# Side-chain requirements at a nanobody interface with a Tenacibaculum protein

The surface considered here is a patch of strands and adjoining loops, mixing hydrophobic, polar and charged side chains. It belongs to a secretion system C-terminal sorting domain-containing protein from Tenacibaculum, of which the sequence may represent one domain. The binder is a 116-residue nanobody.

Target sequence: MVLSAFGVVIIENCACDATLSVGGGVLTKQKSPKLYQNIPNPFSSTSTIKYFLPHDINSAYMIFTNTVGKIISKINLEDRGEVELNINSDKLPVGVYHNTLIINNKKVDSKRMIIK

Starting nanobody: EVQLQASGGGLVQAGGSLRLSCAASRSISDDVTMGWYRQAPGKQRELVASIPNFIFTRYPDSVKGRFAISRDNAENTVYLQMNSLKPEDTAVYYCNTELSKDEQFWGQGTQVTVSS

Predicted structure:
């Protein structure tokens, strides 16, 4: 597996419990955090960033920066699971930006956004 | 100190729409987060929509494409437009503002009930 359909085990590979879990499988492994590229990109008025945060993290936030690293916005992320962040560019100059996902004070991923 | 007054709940058939309003007792800076949360009986309160500033909005996957948050600072009001309502959207809906991570103010809840 681990089987994607029923999740998967791993750990020292234990199993688990077994069983019973059974029928449901054992969930010893959480999905990893994920940051997706905004779509559309480039964009002129609105775009959407998807991300996923597992429940087993202590803190998360997202930083949006311009090309010289100036922070345009910082958003604390207290929700978990799959979430969409929508961007309206009406108050932002055209140009290149980065959105960076930070979890437990470490950068996990960053995506380039282009406002045209 | 901010007082928030939520309104607009009610009974609606599945597939229908409602618009919730949350009026603040004084003006709220553009960079202060406002949001809507909901709580159904026996469940934990969950984020429904967040507007951290005029650039970004944030939604969990469960409501994406159906709900839209907006803010009107001239009226000191944040709105939640809810479309394509489903019975699982039935809950008490609360608005909040988050002045800092430790300083949040909450409105009274407004009941939304979606019948099949």
């Amino acid at each position: 597996m681990v089987l994607s359909a029923f999740g998967v085990v791993i750990i020292e590979n234990c199993a688990c419990d077994a069983t019973l879990s059974v029928g449901g499988g054992v969930l010893t492994k959480q999905k990893s955090p994920k940051l997706y590229q905004n779509i559309p990109n480039p964009f002129s008025s609105t775009s959407t960033i998807k991300y996923f945060l597992p429940h087993d993290i202590n803190s998360a936030y997202m930083i949006f920066t311009n090309t010289v690293g100036k922070i345009i916005s910082k958003i604390n992320l207290e929700d978990r699971g799959e979430v969409e962040l929508n961007i309206n560019s009406d108050k932002l100059p055209v140009g290149v930006y980065h959105n960076t996902l930070i979890i437990n004070n470490k950068k996990v991923d960053s995506k380039r956004m282009i406002i045209k | 100190e901010v007082q928030l007054q939520a309104s607009g709940g009610g009974l609606v058939q599945a597939g229908g729409s409602l618009r919730l309003s949350c009026a603040a007792s004084r003006s709220i800076s553009d960079d202060v987060t406002m949001g809507w949360y909901r709580q159904a009986p026996g469940k934990q309160r969950e984020l429904v929509a967040s507007i951290p500033n005029f650039i970004f909005t944030r939604y969990p996957d469960s409501v994406k494409g159906r709900f839209a948050i907006s803010r009107d600072n001239a009226e000191n009001t944040v709105y939640l437009q809810m479309n394509s309502l489903k019975p699982e959207d039935t809950a008490v809906y609360y608005c909040n503002t988050e002045l800092s991570k430790d300083e949040q103010f909450w409105g009274q809840g407004t009941q939304v009930t979606v019948s099949s």

Numbering runs sequentially along each chain and follows no antibody scheme. All structures, and all judgments of whether binding rises, falls or holds, are computed rather than measured. Each round tests one replacement against the incumbent, the best design so far.

## The CDR2 loop and the CDR3 glutamate

Round 1 makes P52->L in CDR2. The proline has no assignable contacts, since the starting design cannot be placed reliably on the target. In silico, affinity improves greatly, and the variant becomes the incumbent. L52 rests against target I75, so leucine probably supplies a hydrophobic contact, and removing proline may also free the backbone.

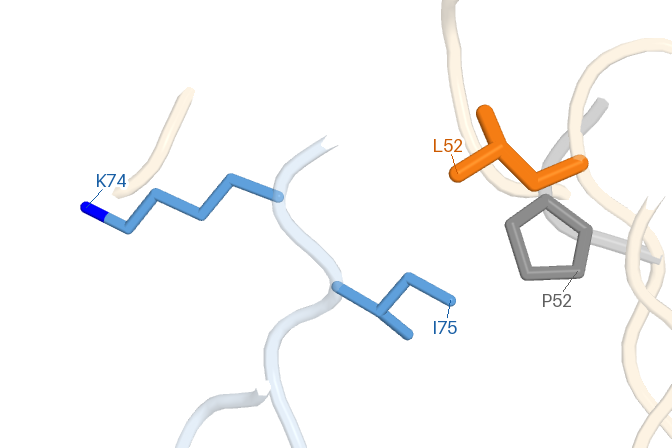
P52->L beside target K74 and I75, with the old side chain gray, the new one orange and target residues blue. In every panel, a dashed line is a polar contact in that particular model; only those that persist from model to model count as bonds in the text.

Round 2 tests I55->L. The isoleucine lies against target K91 and L92 and shares a backbone hydrogen bond with target N88. The replacement is expected to weaken binding severely, leaving no dependable placement. As the two residues are isomers, shape seems to matter: isoleucine's β-branch favors an extended backbone.

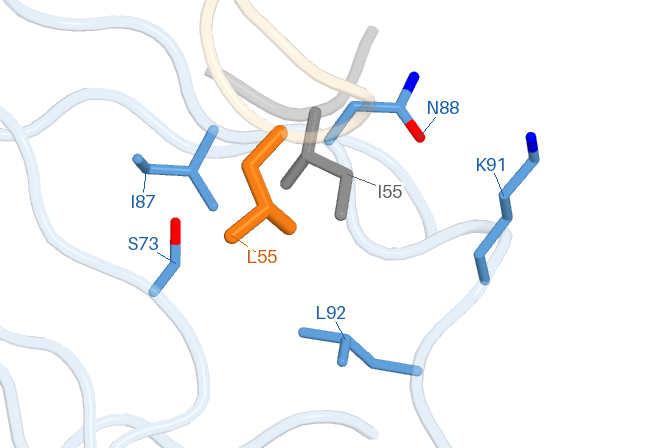
I55->L near target N88, K91 and L92.

Round 3 makes E98->R in CDR3, where the glutamate sits near the like-charged target E78. The variant is predicted to bind far more loosely, and its orientation becomes uncertain. Charge alone would favor arginine, so the contacts do not explain this result.

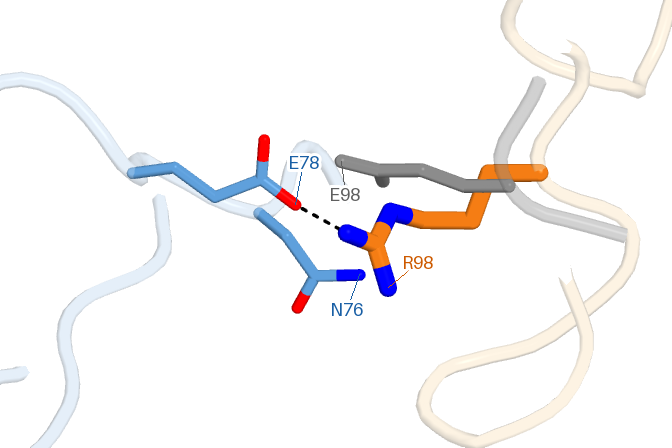
E98->R near target N76 and E78.

Round 4 introduces T57->S at a CDR2 residue whose backbone hydrogen-bonds to that of target N86. The computed outcome is negative for binding. Serine keeps the bond, but binder R58 loses contact with target I75. Threonine's methyl group may help hold this segment in shape.

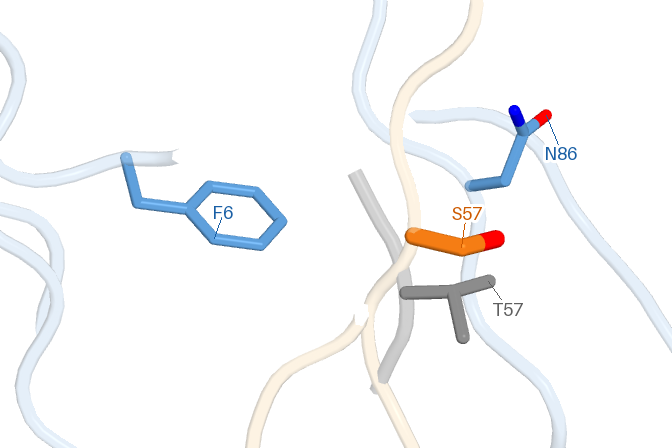
T57->S with target F6 and N86.

Round 5 tries T57->N at the same backbone link to target N86. With asparagine in place, predicted binding falls steeply and no clear binding mode remains. Although polar, asparagine lacks the β-branch and is probably less suited to strand pairing.

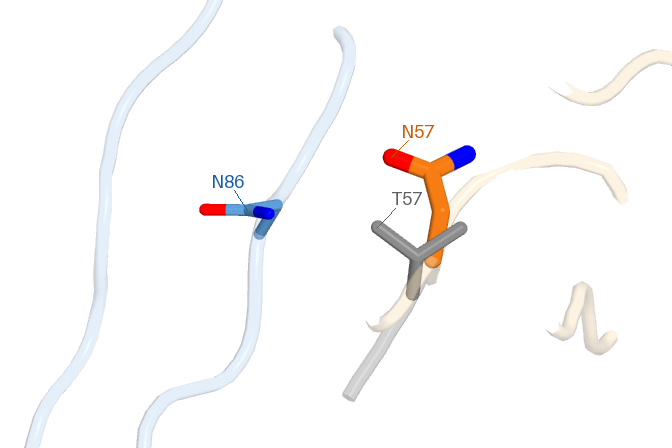
T57->N beside target N86.

Round 6 makes F56->E. This CDR2 phenylalanine nestles among target F64, S73, I75, L85 and I87. The modelled interaction is badly undermined, and the nanobody has no settled position. A carboxylate would be costly to bury in such hydrophobic surroundings.

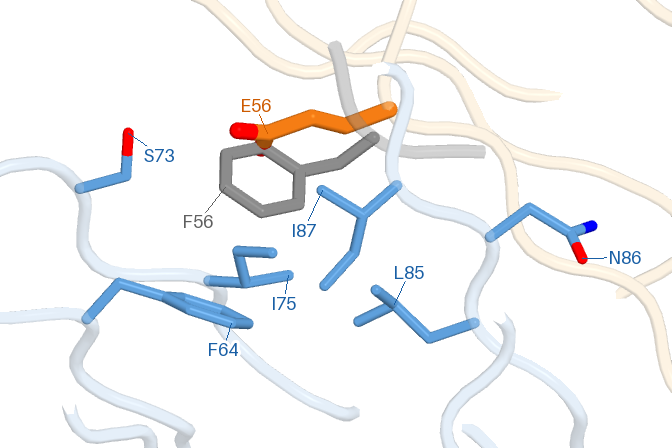
F56->E, laid onto the incumbent's pose, among target F64, I75, L85 and I87.

Round 7 tests Y59->P at a CDR2 residue that pairs its backbone with target E84. Computed affinity declines relative to the incumbent. Proline only grazes target D79, and the nanobody shifts. Binder N53 gains a hydrogen bond to the backbone of target I72, and binder F54 meets target F64 and I72. However, binder L47 leaves target D79, and binder I55 loses target N88 and L92. Proline has no amide hydrogen to donate, which likely disrupts the pairing.

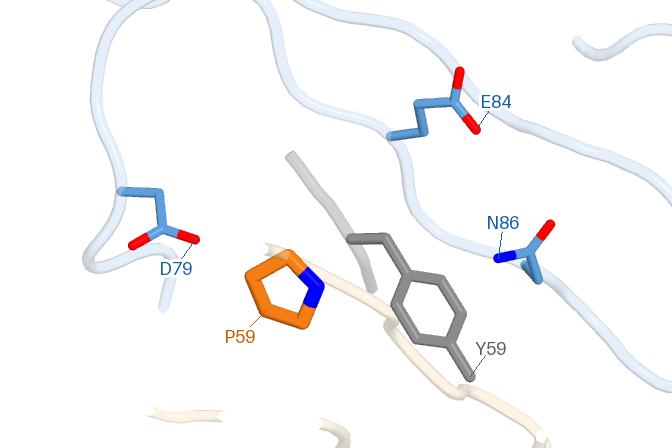
Y59->P near target D79, E84 and N86.

Round 8 makes L52->F, replacing the leucine that touches target I75. Binding is expected to weaken greatly, and the complex cannot be modelled with confidence. Given the result with proline, the site seems to suit a flexible aliphatic side chain better than a ring.

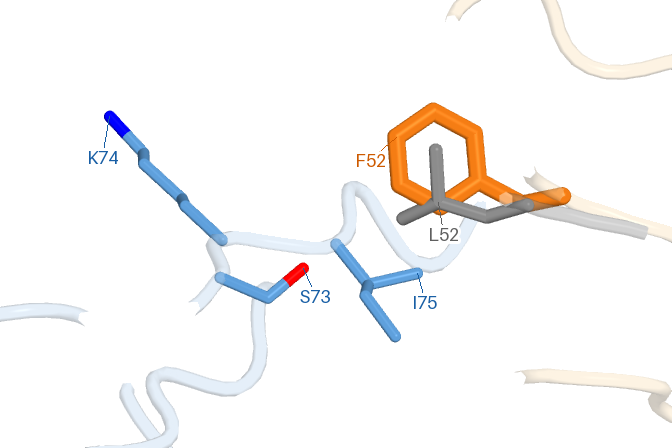
L52->F beside target S73, K74 and I75.

Round 9 introduces F56->Y into the cluster of target F64, S73, I75, L85 and I87. The variant is predicted to bind much more loosely, with no reliable placement. Even an added hydroxyl appears too polar or too bulky for this site.

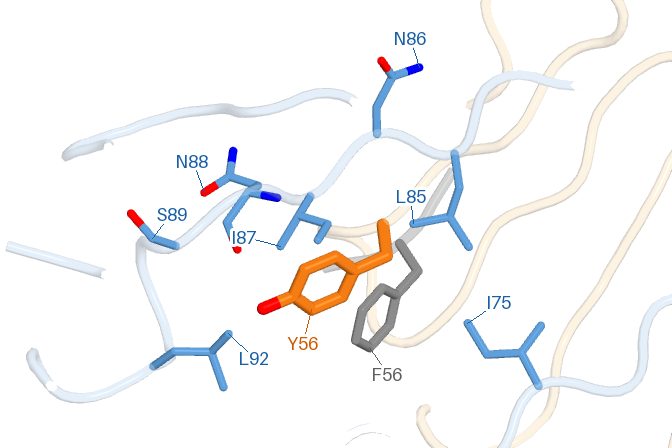
F56->Y, laid onto the incumbent's pose, near target I75, L85, I87 and L92.

Round 10 tries E98->S, removing the binder's negative charge near target E78. The computed effect on binding is unfavorable. Serine makes no lasting contact, while binder R58 gains a salt bridge to target E78 and loses its hydrogen bond to target Y51. Since arginine also fares poorly at 98, glutamate may help organize the nearby polar contacts despite its charge.

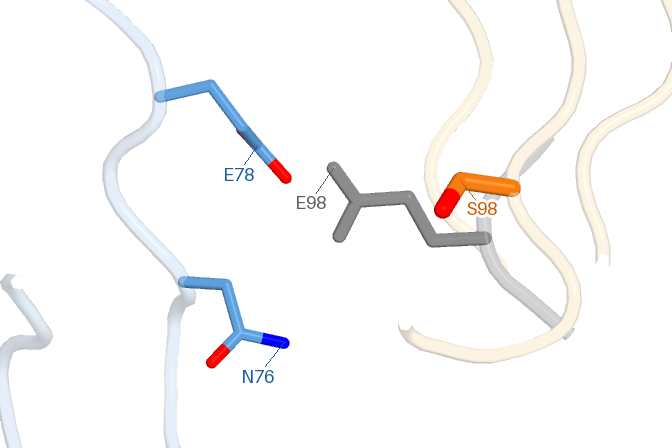
E98->S near target N76 and E78.

Round 11 makes T57->I, again opposite the backbone of target N86. Predicted binding drops sharply, and the binding mode becomes indeterminate. Branching alone is apparently insufficient: the three replacements together suggest a need for threonine's combination of compact branch and hydroxyl.

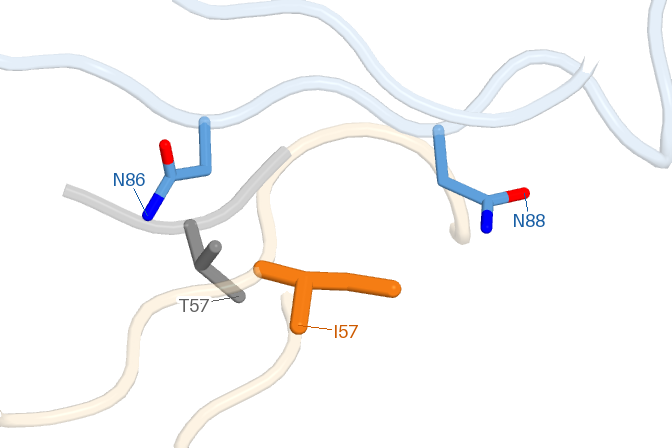
T57->I near target N86 and N88.

Round 12 tests I55->G, removing the side chain that meets target K91 and L92 beside the backbone bond to target N88. The modelled interaction is severely weakened, with no trustworthy orientation. Glycine offers neither hydrophobic surface nor backbone restraint, consistent with a need for isoleucine's particular shape.

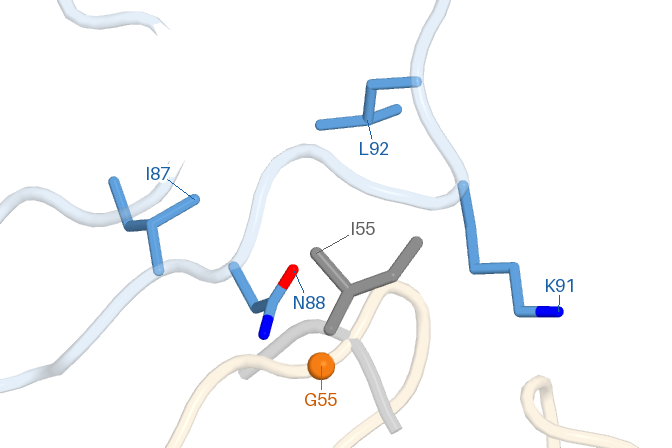
I55->G near target I87, N88, K91 and L92.

## The rim of the interface

Round 13 makes D30->L in CDR1, where the aspartate has no persistent target contact. In silico, affinity declines greatly, and the nanobody cannot be placed with assurance. No lost contact explains this, although aspartate may support the loop's shape or attract the nearby target K91.

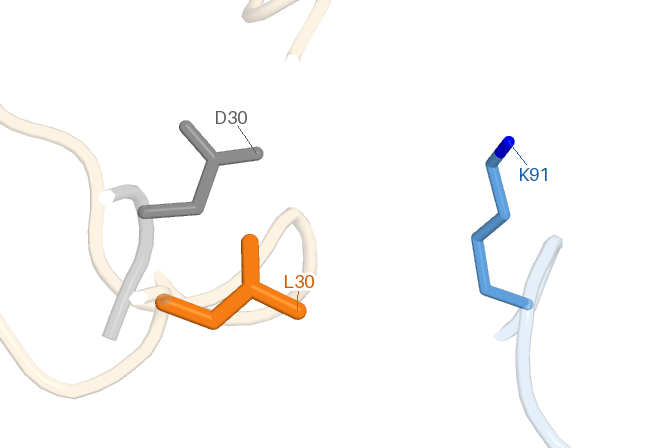
D30->L near target K91.

Round 14 introduces F54->M at a CDR2 position that only brushes target N88 and K91. The replacement is expected to strengthen binding and joins the incumbent. Methionine makes the same faint contacts, so these do not account for the gain. A flexible chain may simply be easier to accommodate here.

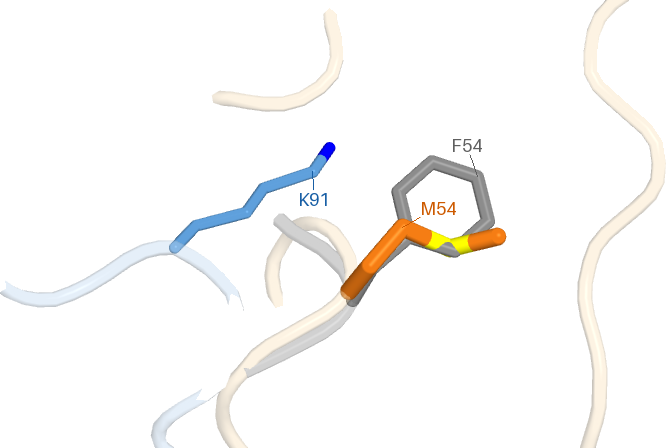
F54->M beside target K91.

Round 15 tests L99->F at a CDR3 residue with no sustained target contact. The variant is predicted to bind more tightly and becomes the incumbent. F99 also stays clear of the target, but binder D30 gains a salt bridge to target K91, and binder E98 settles against target N76. The ring probably acts indirectly, by adjusting the loops.

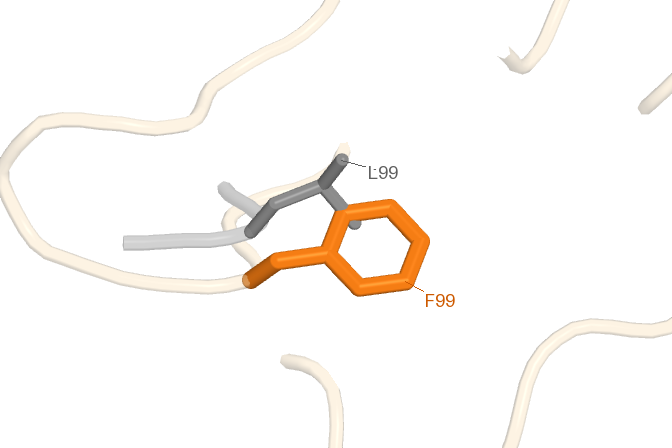
L99->F, with no target residue close enough to be drawn.

## The center of the interface

Round 16 makes F56->M among target F64, S73, I75, L85 and I87. The computed outcome is strongly negative for binding, and no well-defined complex emerges. Taken with glutamate and tyrosine, methionine suggests that the site needs a flat, wholly nonpolar ring, with hydrophobicity alone being insufficient.

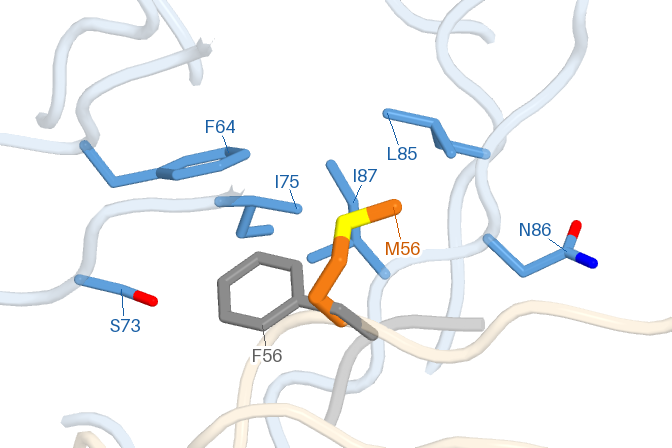
F56->M among target F64, I75, L85 and I87.

Round 17 tries R58->K in CDR2. The arginine forms a salt bridge with target D79, hydrogen-bonds to target Y51, and lies against target I75, L77 and L85. With lysine in place, predicted binding falls steeply and the placement becomes uncertain. Lysine keeps the charge, but its shorter side chain probably cannot match the broad guanidinium group in serving several partners.

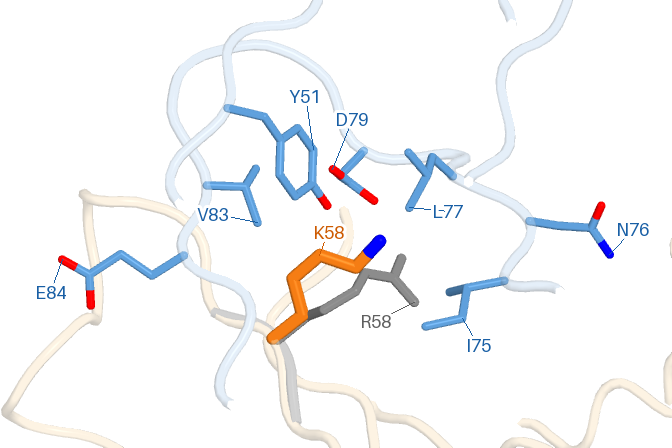
R58->K, laid onto the incumbent's pose, near target Y51, I75, L77 and D79.

## The assembled interface

The best design overall carries P52->L + F54->M + L99->F. Its predicted binding is far better than that of the start, and its interface is modelled with confidence.

Final nanobody: EVQLQASGGGLVQAGGSLRLSCAASRSISDDVTMGWYRQAPGKQRELVASILNMIFTRYPDSVKGRFAISRDNAENTVYLQMNSLKPEDTAVYYCNTEFSKDEQFWGQGTQVTVSS

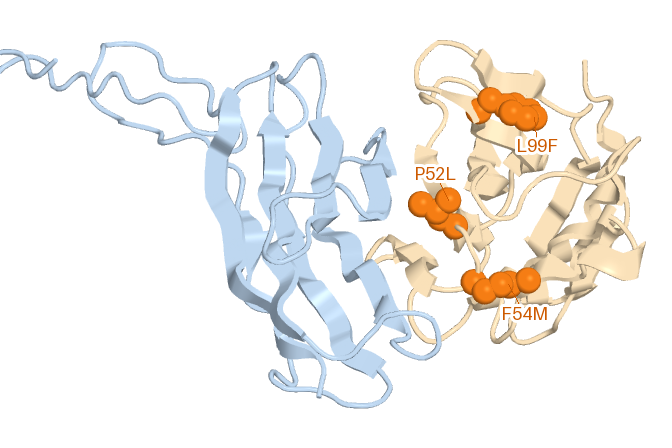
The final complex, with the target pale blue, the binder pale orange and side chains that differ from the start as orange spheres.

The predictions favor a binder whose CDR2 pairs like a strand with the target: binder I55, T57 and Y59 make backbone hydrogen bonds to target N88, N86 and E84, and framework D61 extends the series to target E82. The preferred binder side chains are isoleucine at 55 against target K91 and L92, phenylalanine at 56 in the hydrophobic cluster, threonine at 57 with an additional hydrogen bond to target N86, and arginine at 58 bridging target Y51 and D79. Leucine at 52 adds to the cover over target I75.

Around this core, the models favor binder D30 opposite target K91, binder E98 hydrogen-bonded to target N76, methionine at 54 and phenylalanine at 99. Binder K64 forms a salt bridge with target E84, and binder Q104 a hydrogen bond with target E78, though neither is varied here. The predictions argue against proline at 52 or 59, a large ring at 52, polar groups at 56, and replacing E98 merely to relieve its apparent repulsion. Above all, they discourage changes at binder positions 55 to 58, where even conservative replacements lower computed affinity.